The target is an archaeal MqsA-family antitoxin from a type II toxin-antitoxin system, or possibly one domain of it. The site considered here spans strands, loops and a helical stretch.

Target sequence: MQEKCQFCGGVVNNKTVSLDLWKKEKLYVFKNVPAKVCEQCGEKYFSSKIYGIIDKLLKEKSKPGETIVVPVISLKKFADEAEAIN

The binder is a 121-residue nanobody with three variable loops, CDR1, CDR2 and CDR3.

Starting sequence: QVQLQESGGGLVQAGGSLRLSCAASGTTYGPKAMGWYRQAPGKEREFVAAINFIGDTDYADSVKGRFTISRDNAKNTVYLQMNSLKPEDTAVYYCAVSLRFSGGLRNLDYWGQGTQVTVSS

The predicted pose of the binder on its target:
Amino acid sequence: MQEKCQFCGGVVNNKTVSLDLWKKEKLYVFKNVPAKVCEQCGEKYFSSKIYGIIDKLLKEKSKPGETIVVPVISLKKFADEAEAIN
Amino acid sequence: QVQLQESGGGLVQAGGSLRLSCAASGTTYGPKAMGWYRQAPGKEREFVAAINFIGDTDYADSVKGRFTISRDNAKNTVYLQMNSLKPEDTAVYYCAVSLRFSGGLRNLDYWGQGTQVTVSS
Repeated sequence: MQEKCQFCGGVVNNKTVSLDLWKKEKLYVFKNVPAKVCEQCGEKYFSSKIYGIIDKLLKEKSKPGETIVVPVISLKKFADEAEAIN
Repeated sequence: QVQLQESGGGLVQAGGSLRLSCAASGTTYGPKAMGWYRQAPGKEREFVAAINFIGDTDYADSVKGRFTISRDNAKNTVYLQMNSLKPEDTAVYYCAVSLRFSGGLRNLDYWGQGTQVTVSS
């Protein structure tokens, strides 16, 4: 029996995904996460075991295998332009 | 499909404490967020508290400092520790969950049957 997306009813497939999470203003990227992914809406589903592993890793000060540099770009100097139409 | 089992409601004196529990079942996947709403007689249902799977929380202003939400991801269970209860906390408390990442903590999609909490003065 093919499993259906709990949100939209589409077919879900087993995949390995990246999961980007913000926690306390830090970005964490979890690679190689087992998931089921809806082919219709793209929603990702994880087991309670995976949630437990992610939660534990976020609480521990585990050494990451790699890090990346992420640009942070502020639109504050353009705030008047963003509001001018109103 | 998702089934919510609430427990822990009851009658308590003002100043007392109760702990509500809600377990999600009927699915192999954990909810993205779990939380509680409440509805007093003659009033609209209002948000109480919610927690996502990585521990971010949100509380209604009326319960901050008195209520604590927590979650056991392995059991798909959410808890609400209610301390310093007041008569105005009297309501049916509904467990709720979100099945989506894209909602905020105040946009829970699916509700349980509710459990009565009565705080006597």

Residues are numbered sequentially along each chain, without an antibody numbering scheme. All structures are computed, and each effect comes from comparing predicted interfaces, not from measurement. Each candidate is made from, and compared with, the parent sequence, meaning the best design so far. The starting nanobody has no reliably modelled position on the target.

## Candidate 1: position 53

If you make p.Phe53Tyr in CDR2, predicted binding goes down. The substitution adds a hydroxyl to an aromatic ring, but neither version docks convincingly, so no contact can explain the difference. The parent sequence stays.

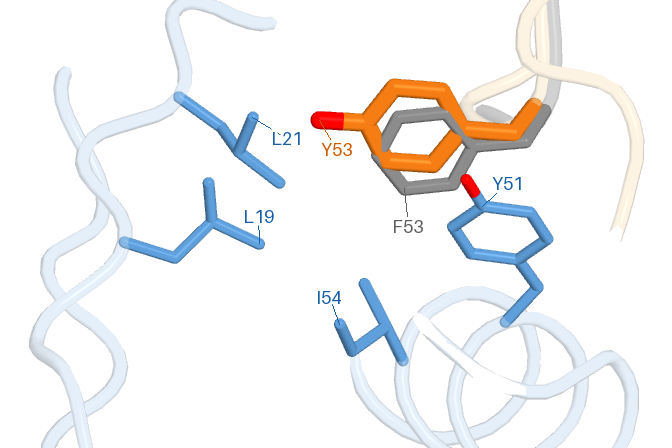
Close-up of p.Phe53Tyr with target Leu19, Leu21, Tyr51 and Ile54, showing the old side chain in gray, the new one in orange and target residues in blue. Here and below, any dashes link polar atoms that lie close in one sampled model; the discussion ignores those that don't recur across predictions.

## Candidate 2: positions 56 and 100

For this binder, p.Asp56Glu in CDR2 with p.Arg100Pro in CDR3 is predicted to hinder binding. One lengthens an acidic side chain; the other removes a positive charge and constrains the backbone. Placement remains uncertain, and both are dropped.

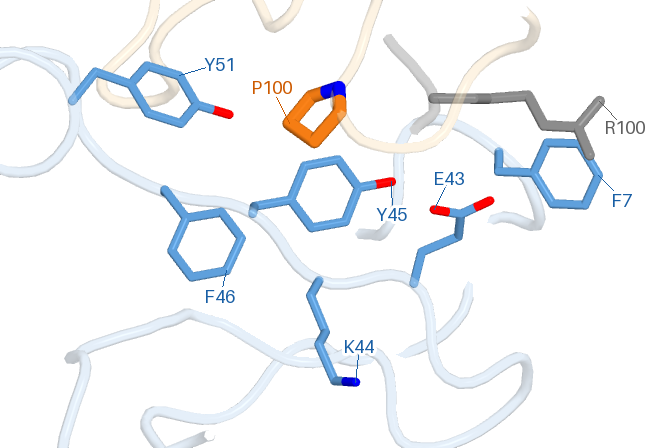
Close-up of p.Arg100Pro with target Phe7, Glu43, Lys44, Tyr45 and Phe46.

## Candidate 3: positions 30 and 100

Modelling suggests that, upon p.Gly30Met in CDR1 and p.Arg100Met in CDR3, the binder loses affinity. Hydrophobic methionines replace a flexible glycine and a charged arginine, with no dependable complex to interpret. Neither is kept.

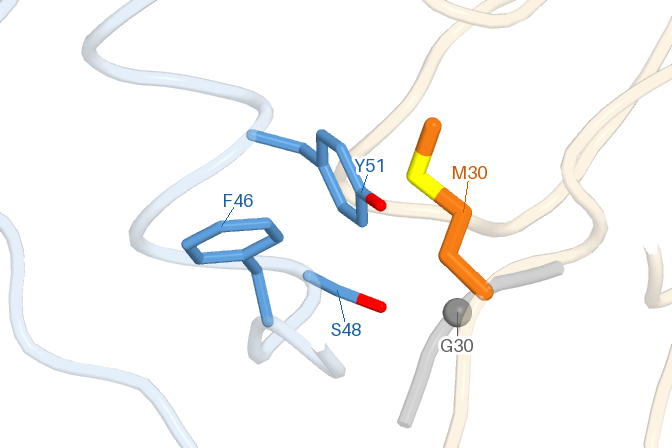
Close-up of p.Gly30Met with target Phe46, Ser48 and Tyr51.

## Candidate 4: positions 28, 55, 56 and 100

The predicted effect of p.Thr28Arg, p.Gly55Asp, p.Asp56Tyr and p.Arg100Leu is detrimental. Together they redistribute charge across all three loops, but the interface stays undefined and no single substitution can be blamed. All are discarded.

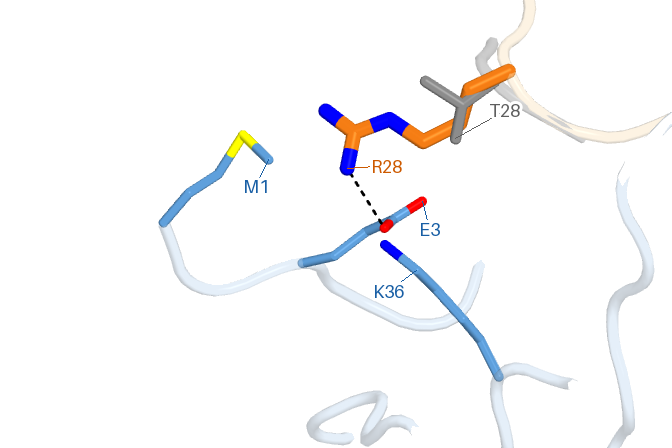
Close-up of p.Thr28Arg with target Met1, Glu3 and Lys36.

## Candidate 5: positions 30 and 53

With p.Gly30Arg and p.Phe53Tyr in place, the target is predicted to be engaged less well than by the parent sequence. A long, positive side chain in CDR1 and a hydroxyl in CDR2 leave the docking unresolved. The pair is rejected.

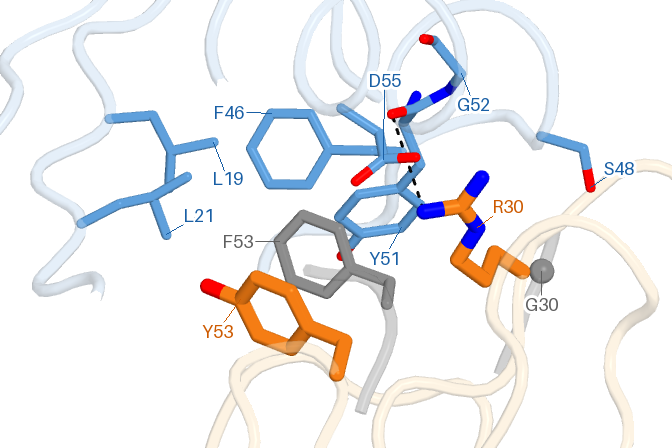
Close-up of p.Gly30Arg and p.Phe53Tyr with target Leu19, Leu21, Phe46, Ser48 and Tyr51.

## Candidate 6: positions 29 and 54

If you make p.Tyr29Glu and p.Ile54Phe, computed binding goes down. CDR1 exchanges a ring for an acid while CDR2 gains a ring. Without a credible complex, their contributions cannot be separated, and neither is retained.

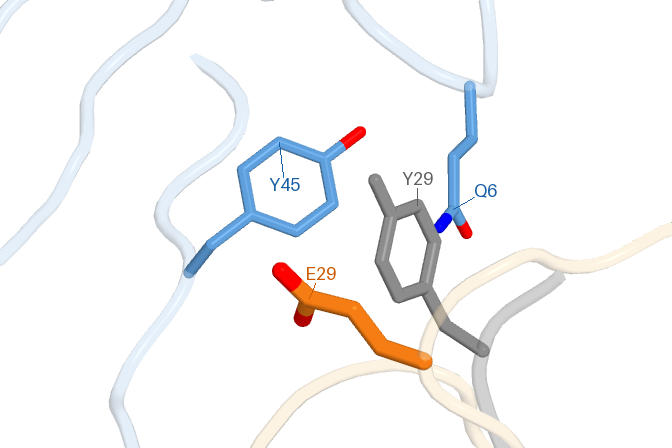
Close-up of p.Tyr29Glu with target Gln6 and Tyr45, the old binder superimposed on the new pose.

## Candidate 7: positions 30 and 101

The combination of p.Gly30Leu and p.Phe101Arg is expected to hinder binding. It adds bulk to CDR1 and replaces a hydrophobic CDR3 ring with a charge. Contacts remain too uncertain to supply a reason, and the parent sequence stands.

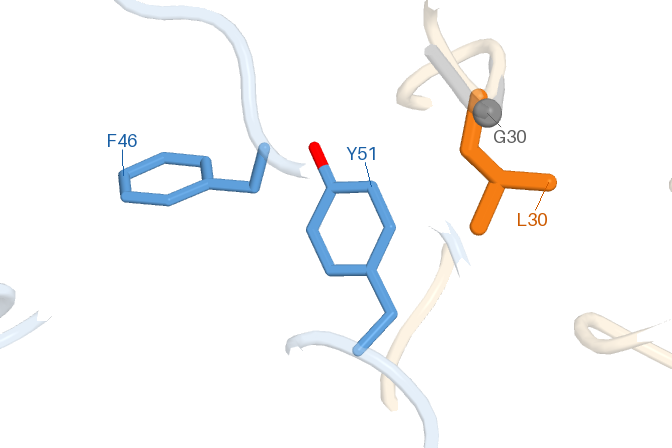
Close-up of p.Gly30Leu with target Phe46 and Tyr51.

## Candidate 8: positions 28, 29, 54 and 100

Modelling suggests that, upon p.Thr28Gln, p.Tyr29Ile, p.Ile54Tyr and p.Arg100Ser, the binder loses affinity. CDR1 gives up a ring, CDR2 acquires one and CDR3 loses a charge. No trustworthy arrangement emerges, and the set is abandoned.

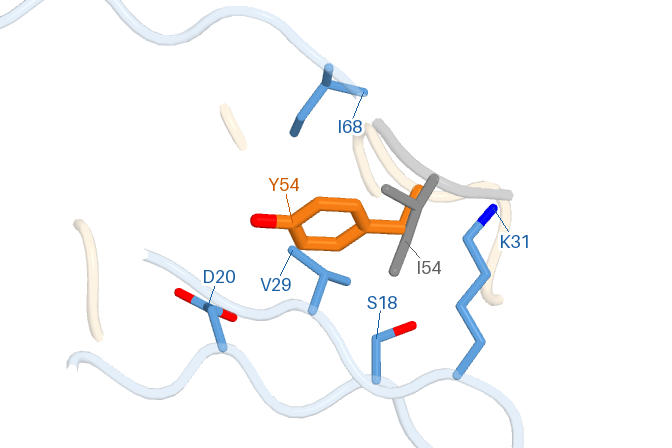
Close-up of p.Ile54Tyr with target Ser18, Asp20, Val29, Lys31 and Ile68, the old binder superimposed on the new pose.

## Candidate 9: positions 30, 32, 54 and 101

The computed effect of p.Gly30Arg, p.Lys32His, p.Ile54Tyr and p.Phe101Asp is unfavorable. Positive charge shifts within CDR1, CDR2 gains a polar ring and an acid replaces a CDR3 ring. With placement still doubtful, this says little about any one substitution. None carries forward.

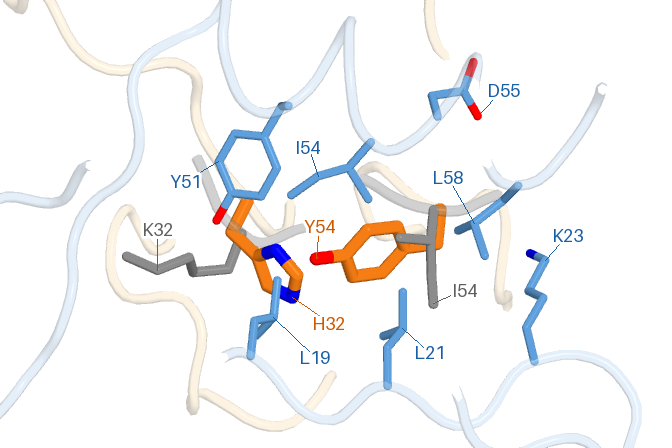
Close-up of p.Ile54Tyr and p.Lys32His with target Leu21, Lys23, Tyr51, Ile54 and Leu58.

## Candidate 10: positions 31 and 53

With p.Pro31Leu and p.Phe53Pro in place, predicted engagement is poorer than for the parent sequence. Proline's backbone restraint leaves CDR1 and appears in CDR2, displacing a ring. There is no reliable interface to examine, and the starting sequence remains the parent.

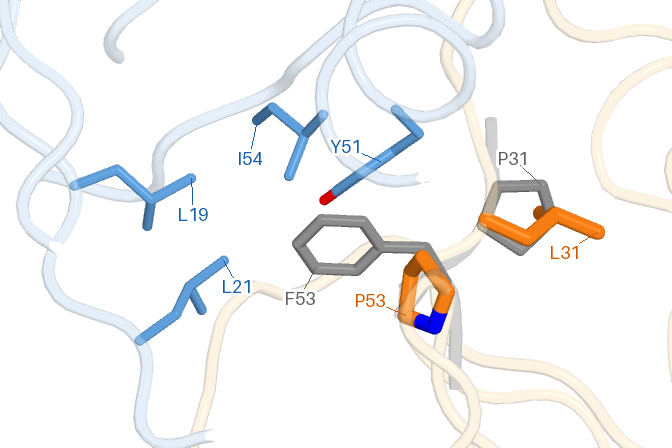
Close-up of p.Phe53Pro and p.Pro31Leu with target Leu19, Leu21, Tyr51 and Ile54.

## Candidate 11: positions 32 and 99

If you make p.Lys32His and p.Leu99Gln, predicted binding goes up sharply. Where the parent sequence has no settled position, this candidate forms a defined interface. His32 in CDR1 rests against target Tyr51, while Gln99 in CDR3 hydrogen-bonds to target Gln6 and lies against target Tyr45.

A compact histidine ring plausibly suits a tyrosine neighbor better than a long, charged lysine does, and glutamine can both donate and accept hydrogen bonds. Neither substitution is tested alone, and His32 does not suffice in the setting of candidate 9. Both enter the parent sequence.

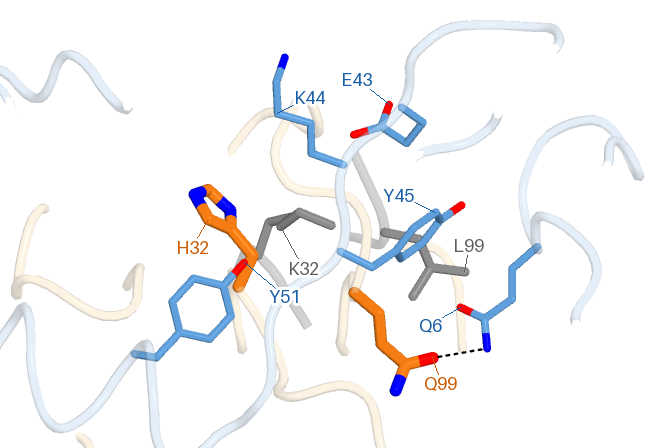
Close-up of p.Leu99Gln and p.Lys32His with target Gln6, Tyr45 and Tyr51.

## Candidate 12: position 101

For this binder, p.Phe101Trp in CDR3 is predicted to help binding. Like phenylalanine, tryptophan packs against target Leu19, Leu21, Lys44, Phe46 and Tyr51, and its backbone hydrogen-bonds to target Glu43 and the Lys44 backbone. Nearby, binder Ile54 gains contact with target Leu21.

Since the partners of position 101 are unchanged, the likely explanation is that the larger ring system covers this mostly hydrophobic patch more fully. Here the gain belongs to a single substitution, and Trp101 is kept.

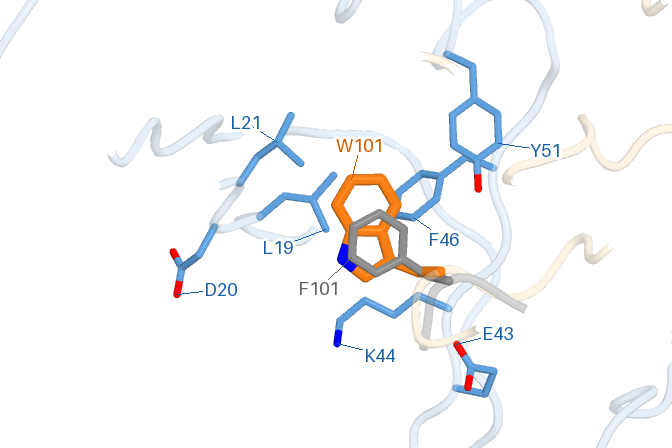
Close-up of p.Phe101Trp with target Leu19, Leu21, Glu43, Lys44, Phe46 and Tyr51.

## Candidate 13: positions 29, 53, 101 and 110

Modelling suggests that, upon p.Tyr29Phe, p.Phe53Tyr, p.Trp101Thr and p.Tyr110Leu, the binder loses affinity. Thr101 adds a hydrogen bond to target Glu43, but of tryptophan's packing partners it keeps only Phe46. Phe29 preserves its packing yet, lacking a hydroxyl, loses the hydrogen bond to target Glu3. Leu110 only grazes target Gln6, against which tyrosine packs, and binder Arg100 loses its salt bridge to target Glu43. Tyr53 adds contact with target Leu21.

Uncovering the hydrophobic patch is a plausible cost, although four simultaneous changes prevent a firm assignment. The parent sequence is unchanged.

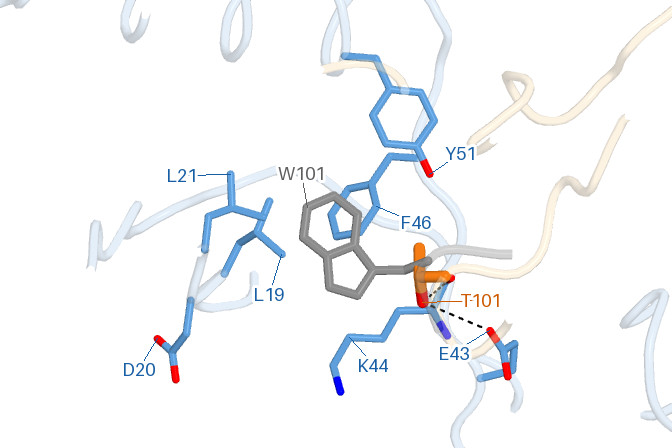
Close-up of p.Trp101Thr with target Leu19, Leu21, Glu43, Lys44, Phe46 and Tyr51.

## Candidate 14: position 53

The predicted effect of p.Phe53Tyr alone, now in the current parent sequence, is strongly detrimental. Either ring packs against target Tyr51 and Ile54, the added hydroxyl finds no hydrogen-bond partner on the target, and binder Trp101 loses contact with target Leu21.

An unsatisfied polar group may be costly beside this hydrophobic surface, consistent with the decline in every candidate carrying Tyr53. The modest contact changes do not explain the size of the loss, however. Phe53 stays.

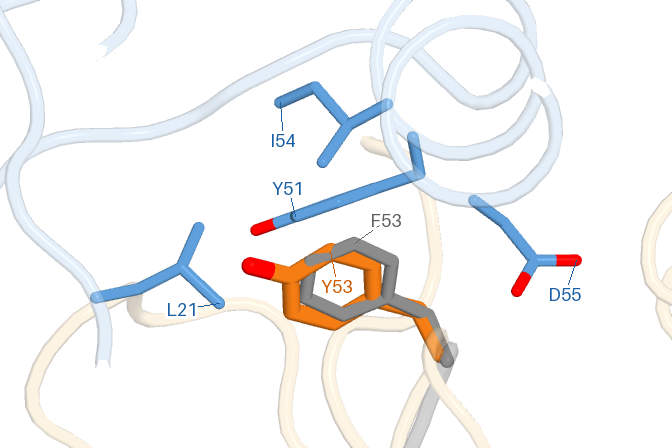
Close-up of p.Phe53Tyr with target Leu21, Tyr51, Ile54 and Asp55.

## Candidate 15: positions 31 and 54

With p.Pro31Ile and p.Ile54Phe in place, the target is predicted to be engaged better than by the parent sequence. In CDR2, the old isoleucine packs against target Leu21, Lys23 and Leu58. Phenylalanine keeps Leu21, Leu58 and a backbone hydrogen bond to Lys23, and trades packing on Lys23 for the target's helical Tyr51, Ile54 and Asp55. In CDR1, Pro31 only brushes target Ser48 and Tyr51, and Ile31 makes no lasting contact.

The surroundings adjust too. The backbones of binder Thr28 and Tyr29 gain hydrogen bonds to target Ser48, binder Phe53 shifts from target Ile54 to Gly52, and binder Asn73 and Asn76 lose hydrogen bonds to target Asp55 and Ser48, respectively. The broader ring probably bridges strand and helix well, though removing proline may also let CDR1 settle. Both substitutions are kept.

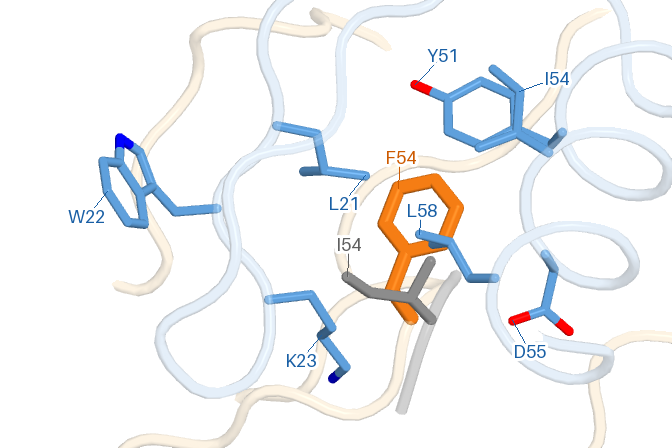
Close-up of p.Ile54Phe with target Leu21, Lys23, Tyr51, Ile54, Asp55 and Leu58.

## Candidate 16: positions 99 and 101

If you make p.Gln99Leu and p.Trp101Tyr in CDR3, predicted binding stays about the same. Leu99 replaces the hydrogen bond to target Gln6 with packing and still meets Tyr45. Tyr101 preserves tryptophan's contacts with target Leu19, Lys44, Phe46 and Tyr51, along with its backbone bonds, and adds a hydrogen bond to the target Asp20 backbone. Binder Thr28 and Tyr29 lose their bonds to target Ser48.

Position 101 appears to tolerate different aromatic rings, and glutamine seems dispensable at 99, although opposing effects could cancel. The parent sequence is retained.

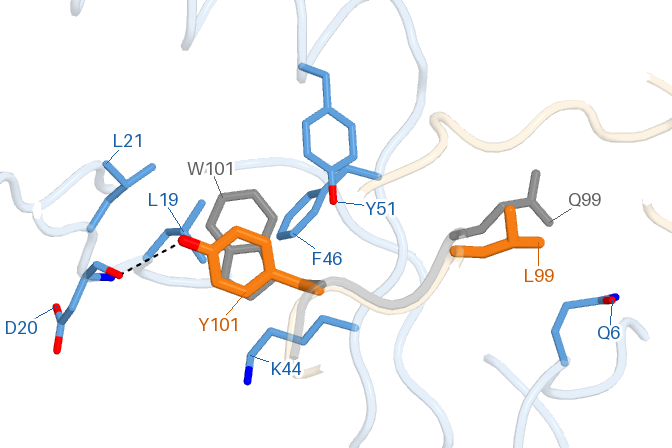
Close-up of p.Trp101Tyr and p.Gln99Leu with target Gln6, Leu19, Asp20, Lys44, Phe46 and Tyr51.

## Candidate 17: positions 55, 99, 102 and 109

Together, p.Gly55Ile, p.Gln99Tyr, p.Ser102Tyr and p.Asp109Met are predicted to help binding. In CDR3, Tyr99 keeps glutamine's hydrogen bond to target Gln6 and contact with Tyr45, and also packs against Gln6. Tyr102 gives up serine's bonds to target Glu43, instead packing against Leu19 and Asp20 and hydrogen-bonding to both the side chain and backbone of Asp20. Met109 lies against target Phe7, which aspartate scarcely reaches. In CDR2, Ile55, like glycine, only skims target Lys23.

CDR1 also rearranges: Thr27 and Thr28 gain hydrogen bonds to target Glu3, Tyr29 loses its earlier bond to that residue, and the backbone bonds to target Ser48 disappear. Wider CDR3 packing plausibly drives the gain, but no substitution is isolated. All four are kept.

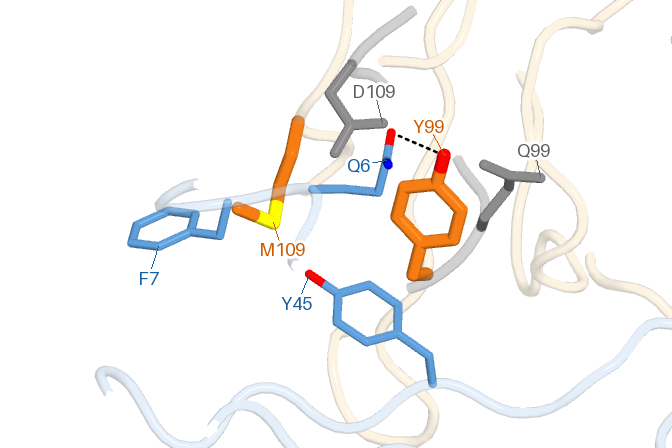
Close-up of p.Gln99Tyr and p.Asp109Met with target Gln6, Phe7 and Tyr45.

## What the predictions favor

Candidate 17 is the best design overall, with a confidently modelled interface and far better predicted binding than the start. It carries p.Pro31Ile, p.Lys32His, p.Ile54Phe, p.Gly55Ile, p.Leu99Tyr, p.Phe101Trp, p.Ser102Tyr and p.Asp109Met.

Final sequence: QVQLQESGGGLVQAGGSLRLSCAASGTTYGIHAMGWYRQAPGKEREFVAAINFFIDTDYADSVKGRFTISRDNAKNTVYLQMNSLKPEDTAVYYCAVSYRWYGGLRNLMYWGQGTQVTVSS

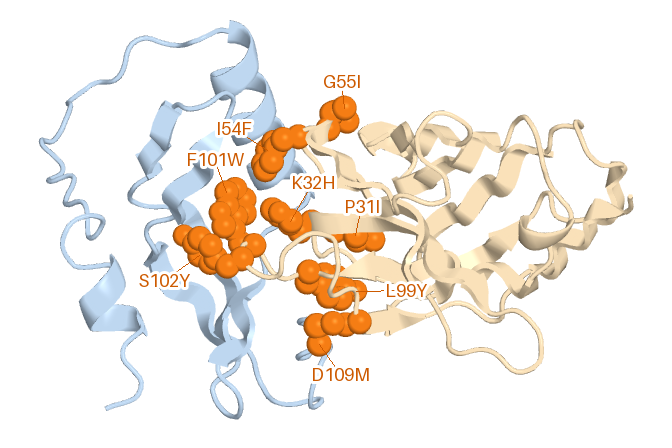
The whole final complex, with the target in pale blue, the binder in pale orange and side chains that differ from the start as orange spheres.

The predictions favor aromatic coverage of the target surface formed by Leu19, Leu21, Phe46, Tyr51, Ile54 and Leu58. On the binder, this means a large ring at 101, where tryptophan outperforms phenylalanine, together with phenylalanines at 53 and 54 and histidine at 32 against target Tyr51.

Around that core, the models favor side chains that combine packing with hydrogen bonding: tyrosines at binder positions 29, 99 and 110 near target Gln6, and at 102 against target Asp20. Binder Met109 offers target Phe7 a hydrophobic partner, and binder Thr27 and Thr28 bond to target Glu3. Binder Asp56 and Arg100 form salt bridges with target Lys23 and Glu43, respectively.

The clearest change to avoid is tyrosine at binder position 53. Small or charged residues at 101, replacement of Arg100 and bulky residues in place of Gly30, whose backbone bonds to that of target Phe46, also accompany poorer predictions. That evidence is weaker, because those substitutions occur only in combinations, mostly without a reliable complex.